# Shaping a minibinder against an archaeal FlaD/E protein

The target was a FlaD/E domain-containing archaeal flagella protein from Halobacteria, possibly just one domain of it. Its binding site was mostly helical, with aromatic and aliphatic side chains among charged and polar ones.

Target sequence: MSAEGEDRDARIEALGDRAREERERFDPPSDPDERALSYLREGLWPVLAVYIEARSSGERLSRAEHAALEDALNEWLELYALCYGVGIDSEFSVRETAELFVETHNIRDTAQLLTHVPARR

Starting minibinder, 69 residues long: PPFSFRDFLARNHGLFTFESEEDAREFLRYAEEQGIDVAERAAELAEAKDPDAREEVFFKFLRELLSRD

Modelled complex:
């Protein structure tokens, strides 16, 4: 295991751990938009950033790394939806999420389009 | 001082603006360091006159980067 691989694995683990900790203490926010944005900026985006960094450097994610990254991604999306009072069983791939991000240019729009949360009128 | 792509991604929080040209130049510099041929994107960036144009160049490059095998 290279030093770069150990650093990446630690980042993935930390992102997953933080999502689970946040879920355990989740309390519905008074400002759903503000809390949802914080989860996107501090949870979902860092997950995508790990993926984008790996792709830019030509390094392949191992199967285990890929699975852990996707688990973290979906845990953060579930937290995002909970800000609006919606429970989802999120099962998106990191590749599919990154592709949508490239098309929308925007992490907030990406999350809304994937989850349909909050609902559009 | 050396550009850090990790730091660039982190400070943008997935909500990129290109009000300043600096962000786009830092990204291209990183791409060159990775051995990626950036000549076409650099030419497009030199022609970009506003944040929307710079954004389009960035996401065109990012799409290309993510579609590599």
């Amino acid at each position: 295991m290279s030093a770069e691989g150990e650093d990446r694995d630690a980042r993935i683990e930390a992102l997953g751990d933080r999502a689970r900790e946040e879920r355990e203490r989740f309390d519905p926010p008074s400002d759903p938009d503000e809390r949802a944005l914080s989860y996107l900026r501090e949870g979902l985006w860092p997950v995508l950033a790990v993926y984008i960094e790996a792709r830019s450097s030509g390094e392949r994610l191992s199967r285990a790394e890929h699975a852990a990254l996707e688990d973290a991604l979906n845990e953060w999306l579930e937290l995002y939806a909970l800000c609006y009072g919606v429970g989802i069983d999120s099962e998106f791939s990191v590749r599919e999420t990154a592709e949508l991000f490239v098309e929308t240019h925007n992490i907030r729009d990406t999350a809304q389009l994937l989850t349909h949360v909050p609902a559009r009128r | 001082p050396p550009f850090s792509f990790r730091d660039f991604l982190a400070r943008n929080h997935g909500l990129f603006t290109f009000e300043s040209e600096e962000d786009a130049r830092e990204f291209l510099r990183y791409a060159e360091e990775q051995g990626i041929d950036v000549a076409e994107r650099a030419a497009e960036l030199a022609e970009a006159k506003d944040p929307d144009a710079r954004e389009e160049v960035f996401f065109k490059f990012l799409r290309e980067l993510l579609s590599r095998d």

At the start, binder helix 1 lay against target W45, A49, I52 and E53, and the loop after it reached target R41, F101 and I107. Helix 2 touched target S56, while helix 4 stretched from target H105 and V102 to R55. All structures and outcomes here came from computation, not from measurement. Each variant made one replacement in the current lead, the best design up to that point.

## Helix 1 and the adjoining loop

With F5Y, in binder helix 1, the modelled interaction got weaker. Phenylalanine had rested against target I52 and S56, whereas tyrosine kept only S56, and the hydrogen bond from binder Y30 to that serine disappeared. The added hydroxyl may have shifted the ring away from the nonpolar isoleucine and disturbed its neighbor. The starting design remained the current lead.

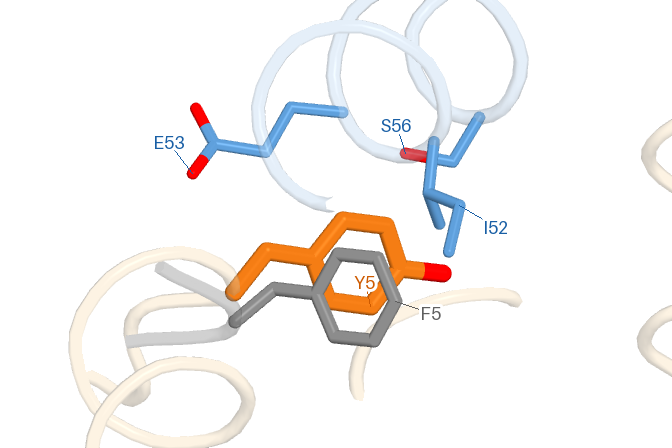
F5Y beside target I52, E53 and S56, with the old side chain in gray, the new one in orange and target residues in blue. In every panel, a dashed line is a polar contact in that particular model; the text follows the consensus of the predictions, so the two can differ.

L15F, in the binder loop, strengthened the modelled interaction and became the current lead. Leucine had touched only target I107, but phenylalanine also reached L37, N106 and R108, suggesting that a broad ring covered this surface better. Elsewhere, binder L65 gained a backbone hydrogen bond to target R55, and binder L62 lost touch with target V102.

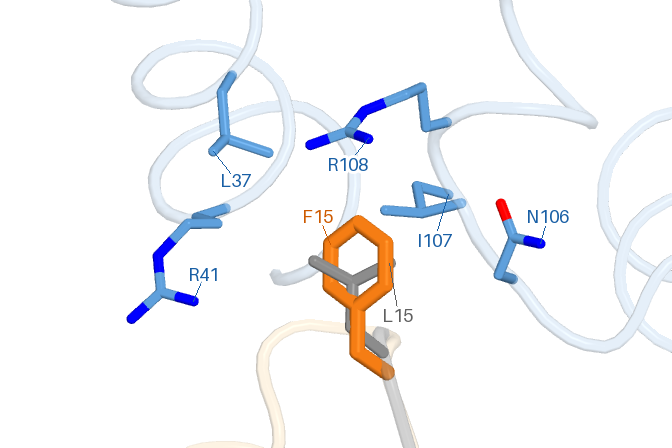
L15F with target L37, R41, N106, I107 and R108.

A10L, in helix 1, was expected to help, and it joined L15F in the current lead. Alanine had only grazed target W45, while the longer leucine settled against target P46. A proline ring offers a nonpolar face, and covering it was the likely source of the gain.

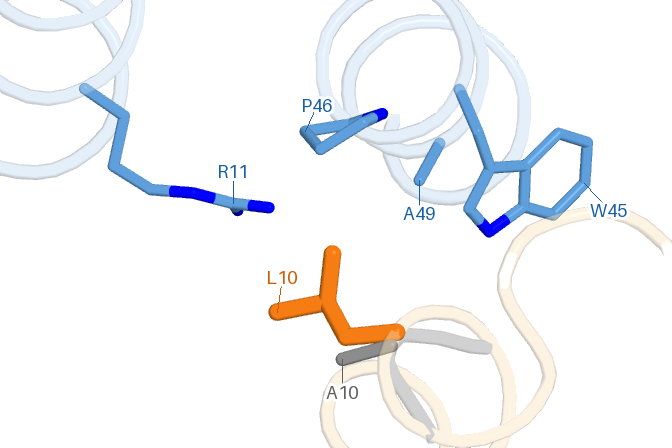
A10L near target W45, P46 and A49.

## Hydrogen bonds to target S56, I107 and R55

Y30F, in binder helix 2, made the modelled interaction much weaker and was not kept. The ring still lay against target S56, but it could no longer form a hydrogen bond there. Because the two side chains differ only by a hydroxyl, that group appeared to supply something the ring alone could not.

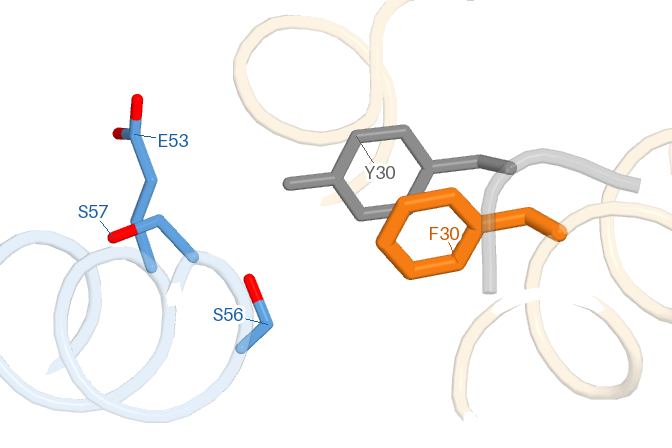
Y30F alongside target E53, S56 and S57.

The loop replacement G14F was expected to hurt badly and was dropped. Glycine had formed a main-chain hydrogen bond with the backbone of target I107. The variant could not be placed reliably on the target, so its contacts were unknown. The loop plausibly needed the small size or backbone freedom of glycine to approach so closely.

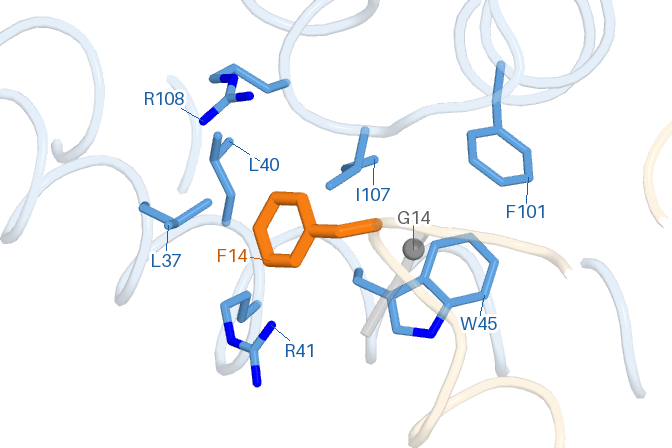
G14F laid onto the earlier design's pose, among target R41, W45, F101 and I107.

After L66Y, in helix 4, the modelled interaction was far weaker, so leucine stayed. It had nestled against target Y51, R55 and A98, with its backbone hydrogen-bonded to that arginine. The tyrosine variant gave no trustworthy binding arrangement. A longer, rigid side chain may have been too much for this space, although no contacts were available to confirm it.

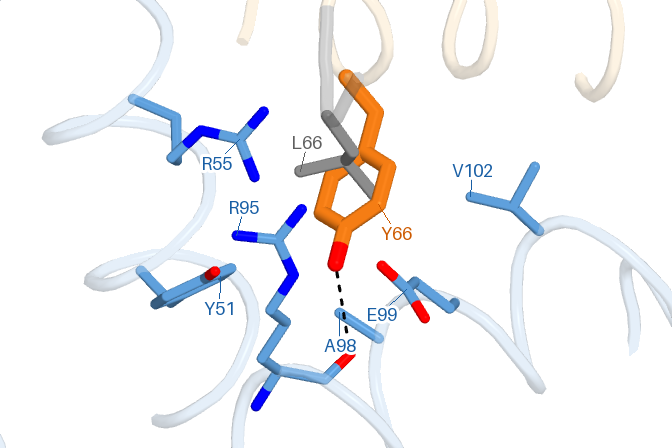
L66Y amid target Y51, R55, A98 and V102.

## The surface around target I107 and W45

F15S sharply weakened the modelled interaction, and the current lead kept its phenylalanine. The ring had spanned target L37, N106, I107 and R108, while serine found no lasting partner. Binder G14 also lost its backbone bond to target I107, and new contacts from binder L62 and R68 did not compensate. Serine, leucine and phenylalanine together suggested that more nonpolar surface at this position held the loop better.

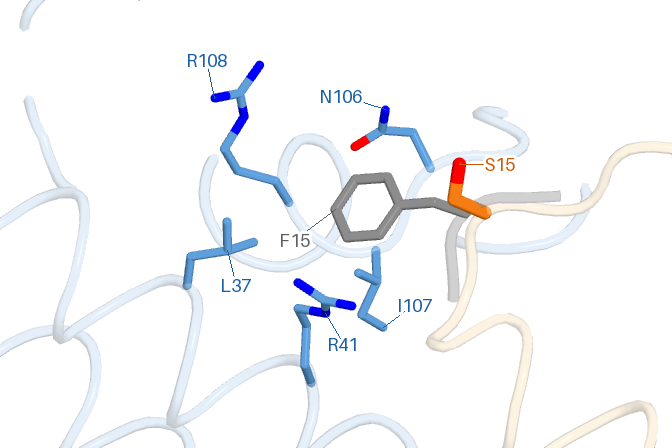
F15S facing target L37, N106, I107 and R108.

L9F, in helix 1, was expected to hurt considerably and was set aside. Like leucine, phenylalanine touched target W45, A49 and I52 and made a backbone hydrogen bond to W45. The differences lay around it: binder R6 lost its salt bridge to target D7 and its packing against E53, and binder F5 traded target S56 for E53. Despite added contacts from binder I36 and L62, the bulkier ring probably pushed the helix into a poorer position.

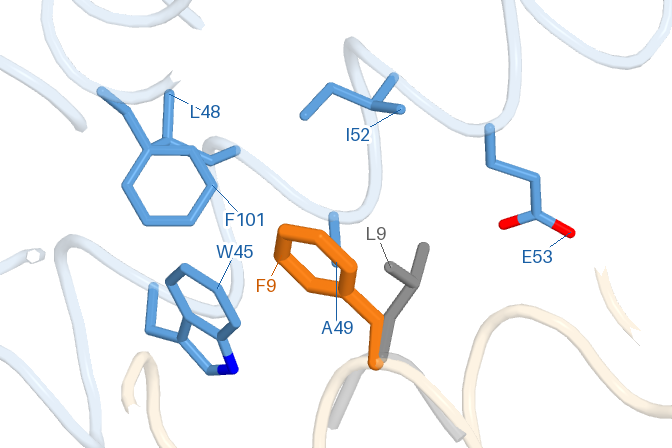
L9F surrounded by target W45, A49, I52 and E53.

The modelled interaction became much weaker with H13F, and the loop retained its histidine. That residue had leaned on target R41 and hydrogen-bonded to its backbone. With phenylalanine, the binder's placement was too uncertain to read. A ring without polar atoms may have been a poor substitute beside this charged residue.

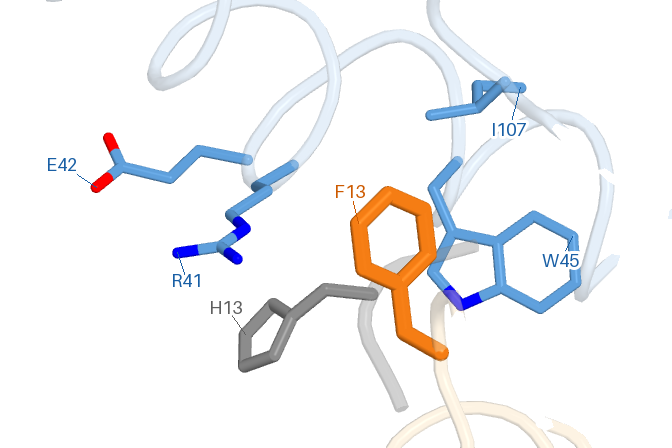
H13F next to target R41, E42 and W45.

## Polar contacts and the aromatic patch

S67N, in helix 4, left the modelled interaction essentially unchanged and was not carried forward. Serine had only brushed target R55, whereas asparagine formed a hydrogen bond to target R95. Such a bond can merely replace bonds to water, which might explain why it added no clear benefit.

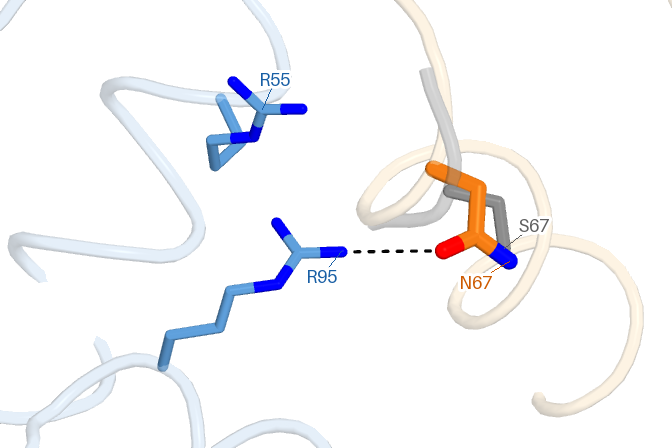
S67N with target R55 and R95.

F16N, in the loop, was expected to hurt severely and was discarded. Phenylalanine had sat against the aromatic target residues W45 and F101, but the small, polar asparagine made no persistent contact. Binder G14 and E55 lost their hydrogen bonds to target I107 and H105, respectively, and binder F15 slipped off target N106. The ring therefore seemed to support the interface well beyond its own partners.

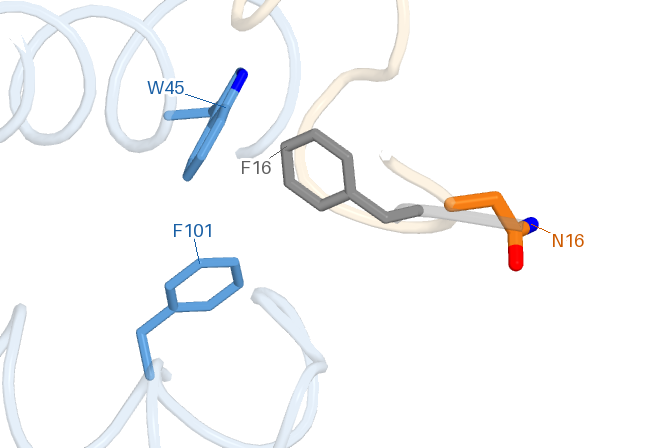
F16N beside target W45 and F101.

Y30T weakened the modelled interaction, leaving the current lead as it was. Tyrosine had both touched and hydrogen-bonded to target S56, while threonine held no stable contact, presumably because its hydroxyl could not reach. The contacts did not explain why this cost less than Y30F, which had preserved the packing.

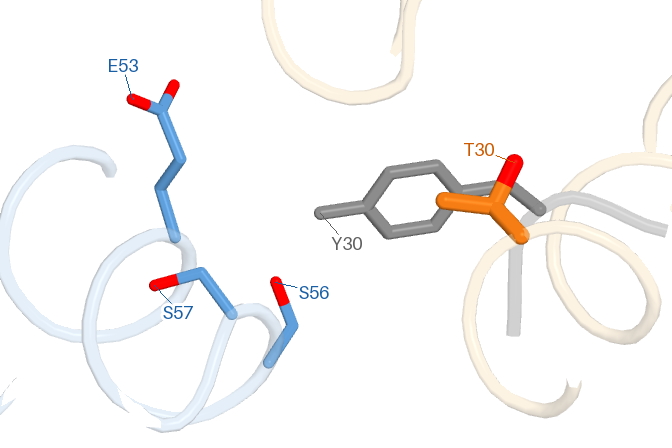
Y30T near target E53, S56 and S57.

With E55R, in binder helix 4, the modelled interaction grew stronger, and this variant became the current lead. Arginine lay against target H105 and hydrogen-bonded to it, just as glutamate had, while binder L62 regained target V102. A positive charge may have better suited a target stretch containing E99 and E103, but the arginine showed no salt bridge, so the cause remained uncertain.

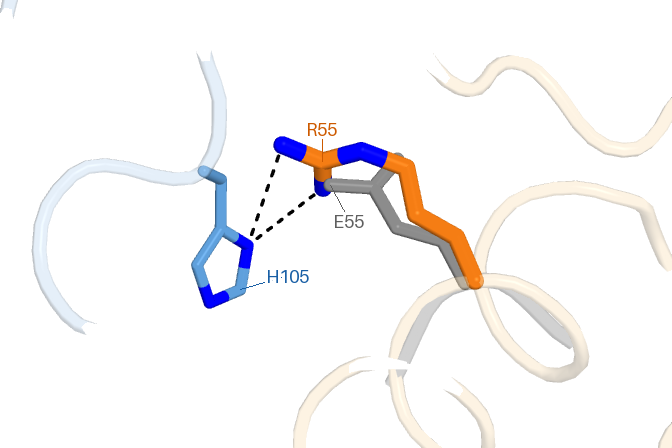
Binder replacement E55R beside target H105.

## The binder loop and helix 2

F16Y made the modelled interaction far weaker and was not adopted. Tyrosine preserved the contacts with target W45 and F101. Farther away, binder L65 lost its packing and backbone bond to target R55, while binder L9 and R68 gained contacts. Accommodating a hydroxyl in the aromatic patch may have changed how the whole binder sat.

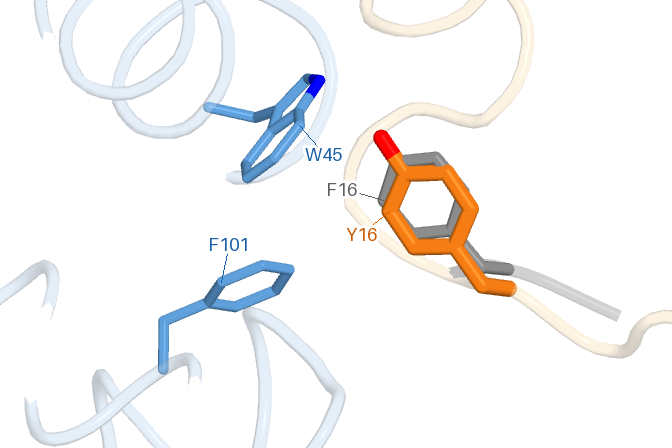
F16Y against target W45 and F101.

G14E was expected to hurt greatly, so glycine stayed. Glutamate made a salt bridge with target R41 and touched I107, but the backbone bond to I107 vanished, and binder F15 came away from target L37, N106 and I107. The new charge pair apparently could not repay that disruption. As with G14F, adding a side chain seemed incompatible with the loop's fit.

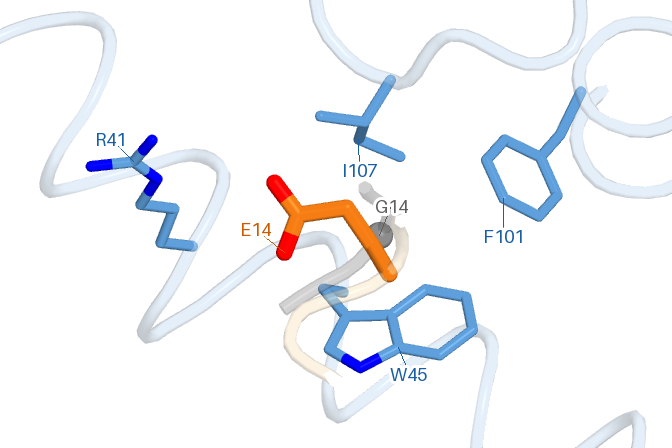
G14E among target R41, W45, F101 and I107.

A much weaker modelled interaction followed F16W, which was also left out. Tryptophan still met target W45 and F101, yet the hydrogen bonds from binder G14 to target I107 and from binder R55 to target H105 were lost. The larger ring probably displaced its neighbors. Taken with asparagine and tyrosine, it pointed to a need for both the size and the nonpolar character of phenylalanine.

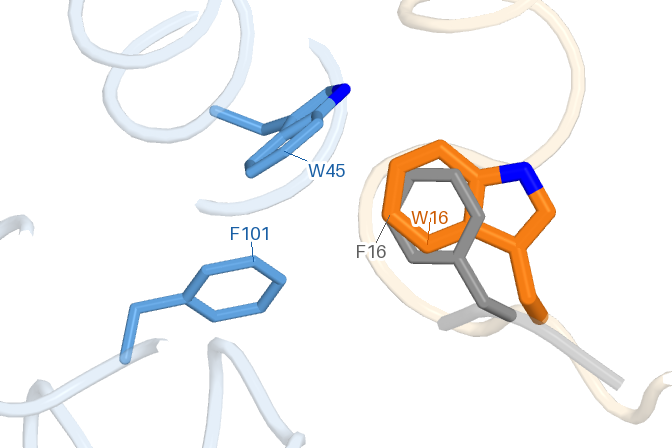
F16W with target W45 and F101.

Y30F, now made in the current lead carrying E55R, was again expected to hurt badly, and tyrosine was retained. The ring stayed against target S56 without the hydrogen bond. This time binder R55 also lost its bond to target H105, binder L62 left target V102, and binder L65 lost its backbone bond to target R55. The same outcome in two backgrounds reinforced the case for the tyrosine hydroxyl.

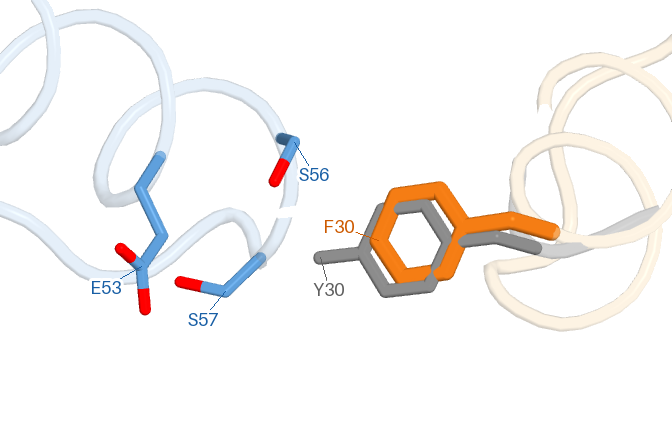
Y30F beside target E53, S56 and S57.

## What this target wanted from a binder

The best design combined A10L, L15F and E55R, and its modelled interaction was far stronger than that of the start, with a confidently predicted interface.

Final sequence: PPFSFRDFLLRNHGFFTFESEEDAREFLRYAEEQGIDVAERAAELAEAKDPDARREVFFKFLRELLSRD

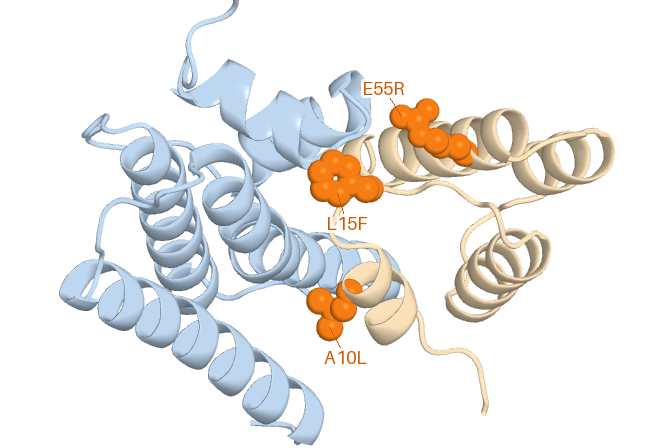
The whole final complex, with the target in pale blue, the binder in pale orange and the side chains from A10L, L15F and E55R as orange spheres.

The predictions favored a closely fitted binder loop: histidine at 13 beside target R41, glycine at 14 for the backbone bond to target I107, a broad nonpolar ring at 15, and phenylalanine at 16 against target W45 and F101. In helix 1 they preferred phenylalanine at 5 and leucine at 9 and 10, covering target I52, A49 and P46. In helix 2 they favored tyrosine at 30, whose hydroxyl reached target S56. In helix 4 they favored arginine at 55 beside target H105 and leucine at 66 against target Y51, R55 and A98. Binder R6, F59, R63 and L65 also lined the interface, but their preferences were not tested.

The predictions disfavored extra bulk at binder positions 9, 14, 16 and 66, added hydroxyls at 5 and 16, small polar residues at 15 and 16, and the loss of side-chain hydrogen bonding at 13 and 30. A new hydrogen bond or salt bridge was not enough by itself. Larger side chains were expected to help where they extended or preserved contact while leaving the loop's backbone bond and the bond to target S56 intact.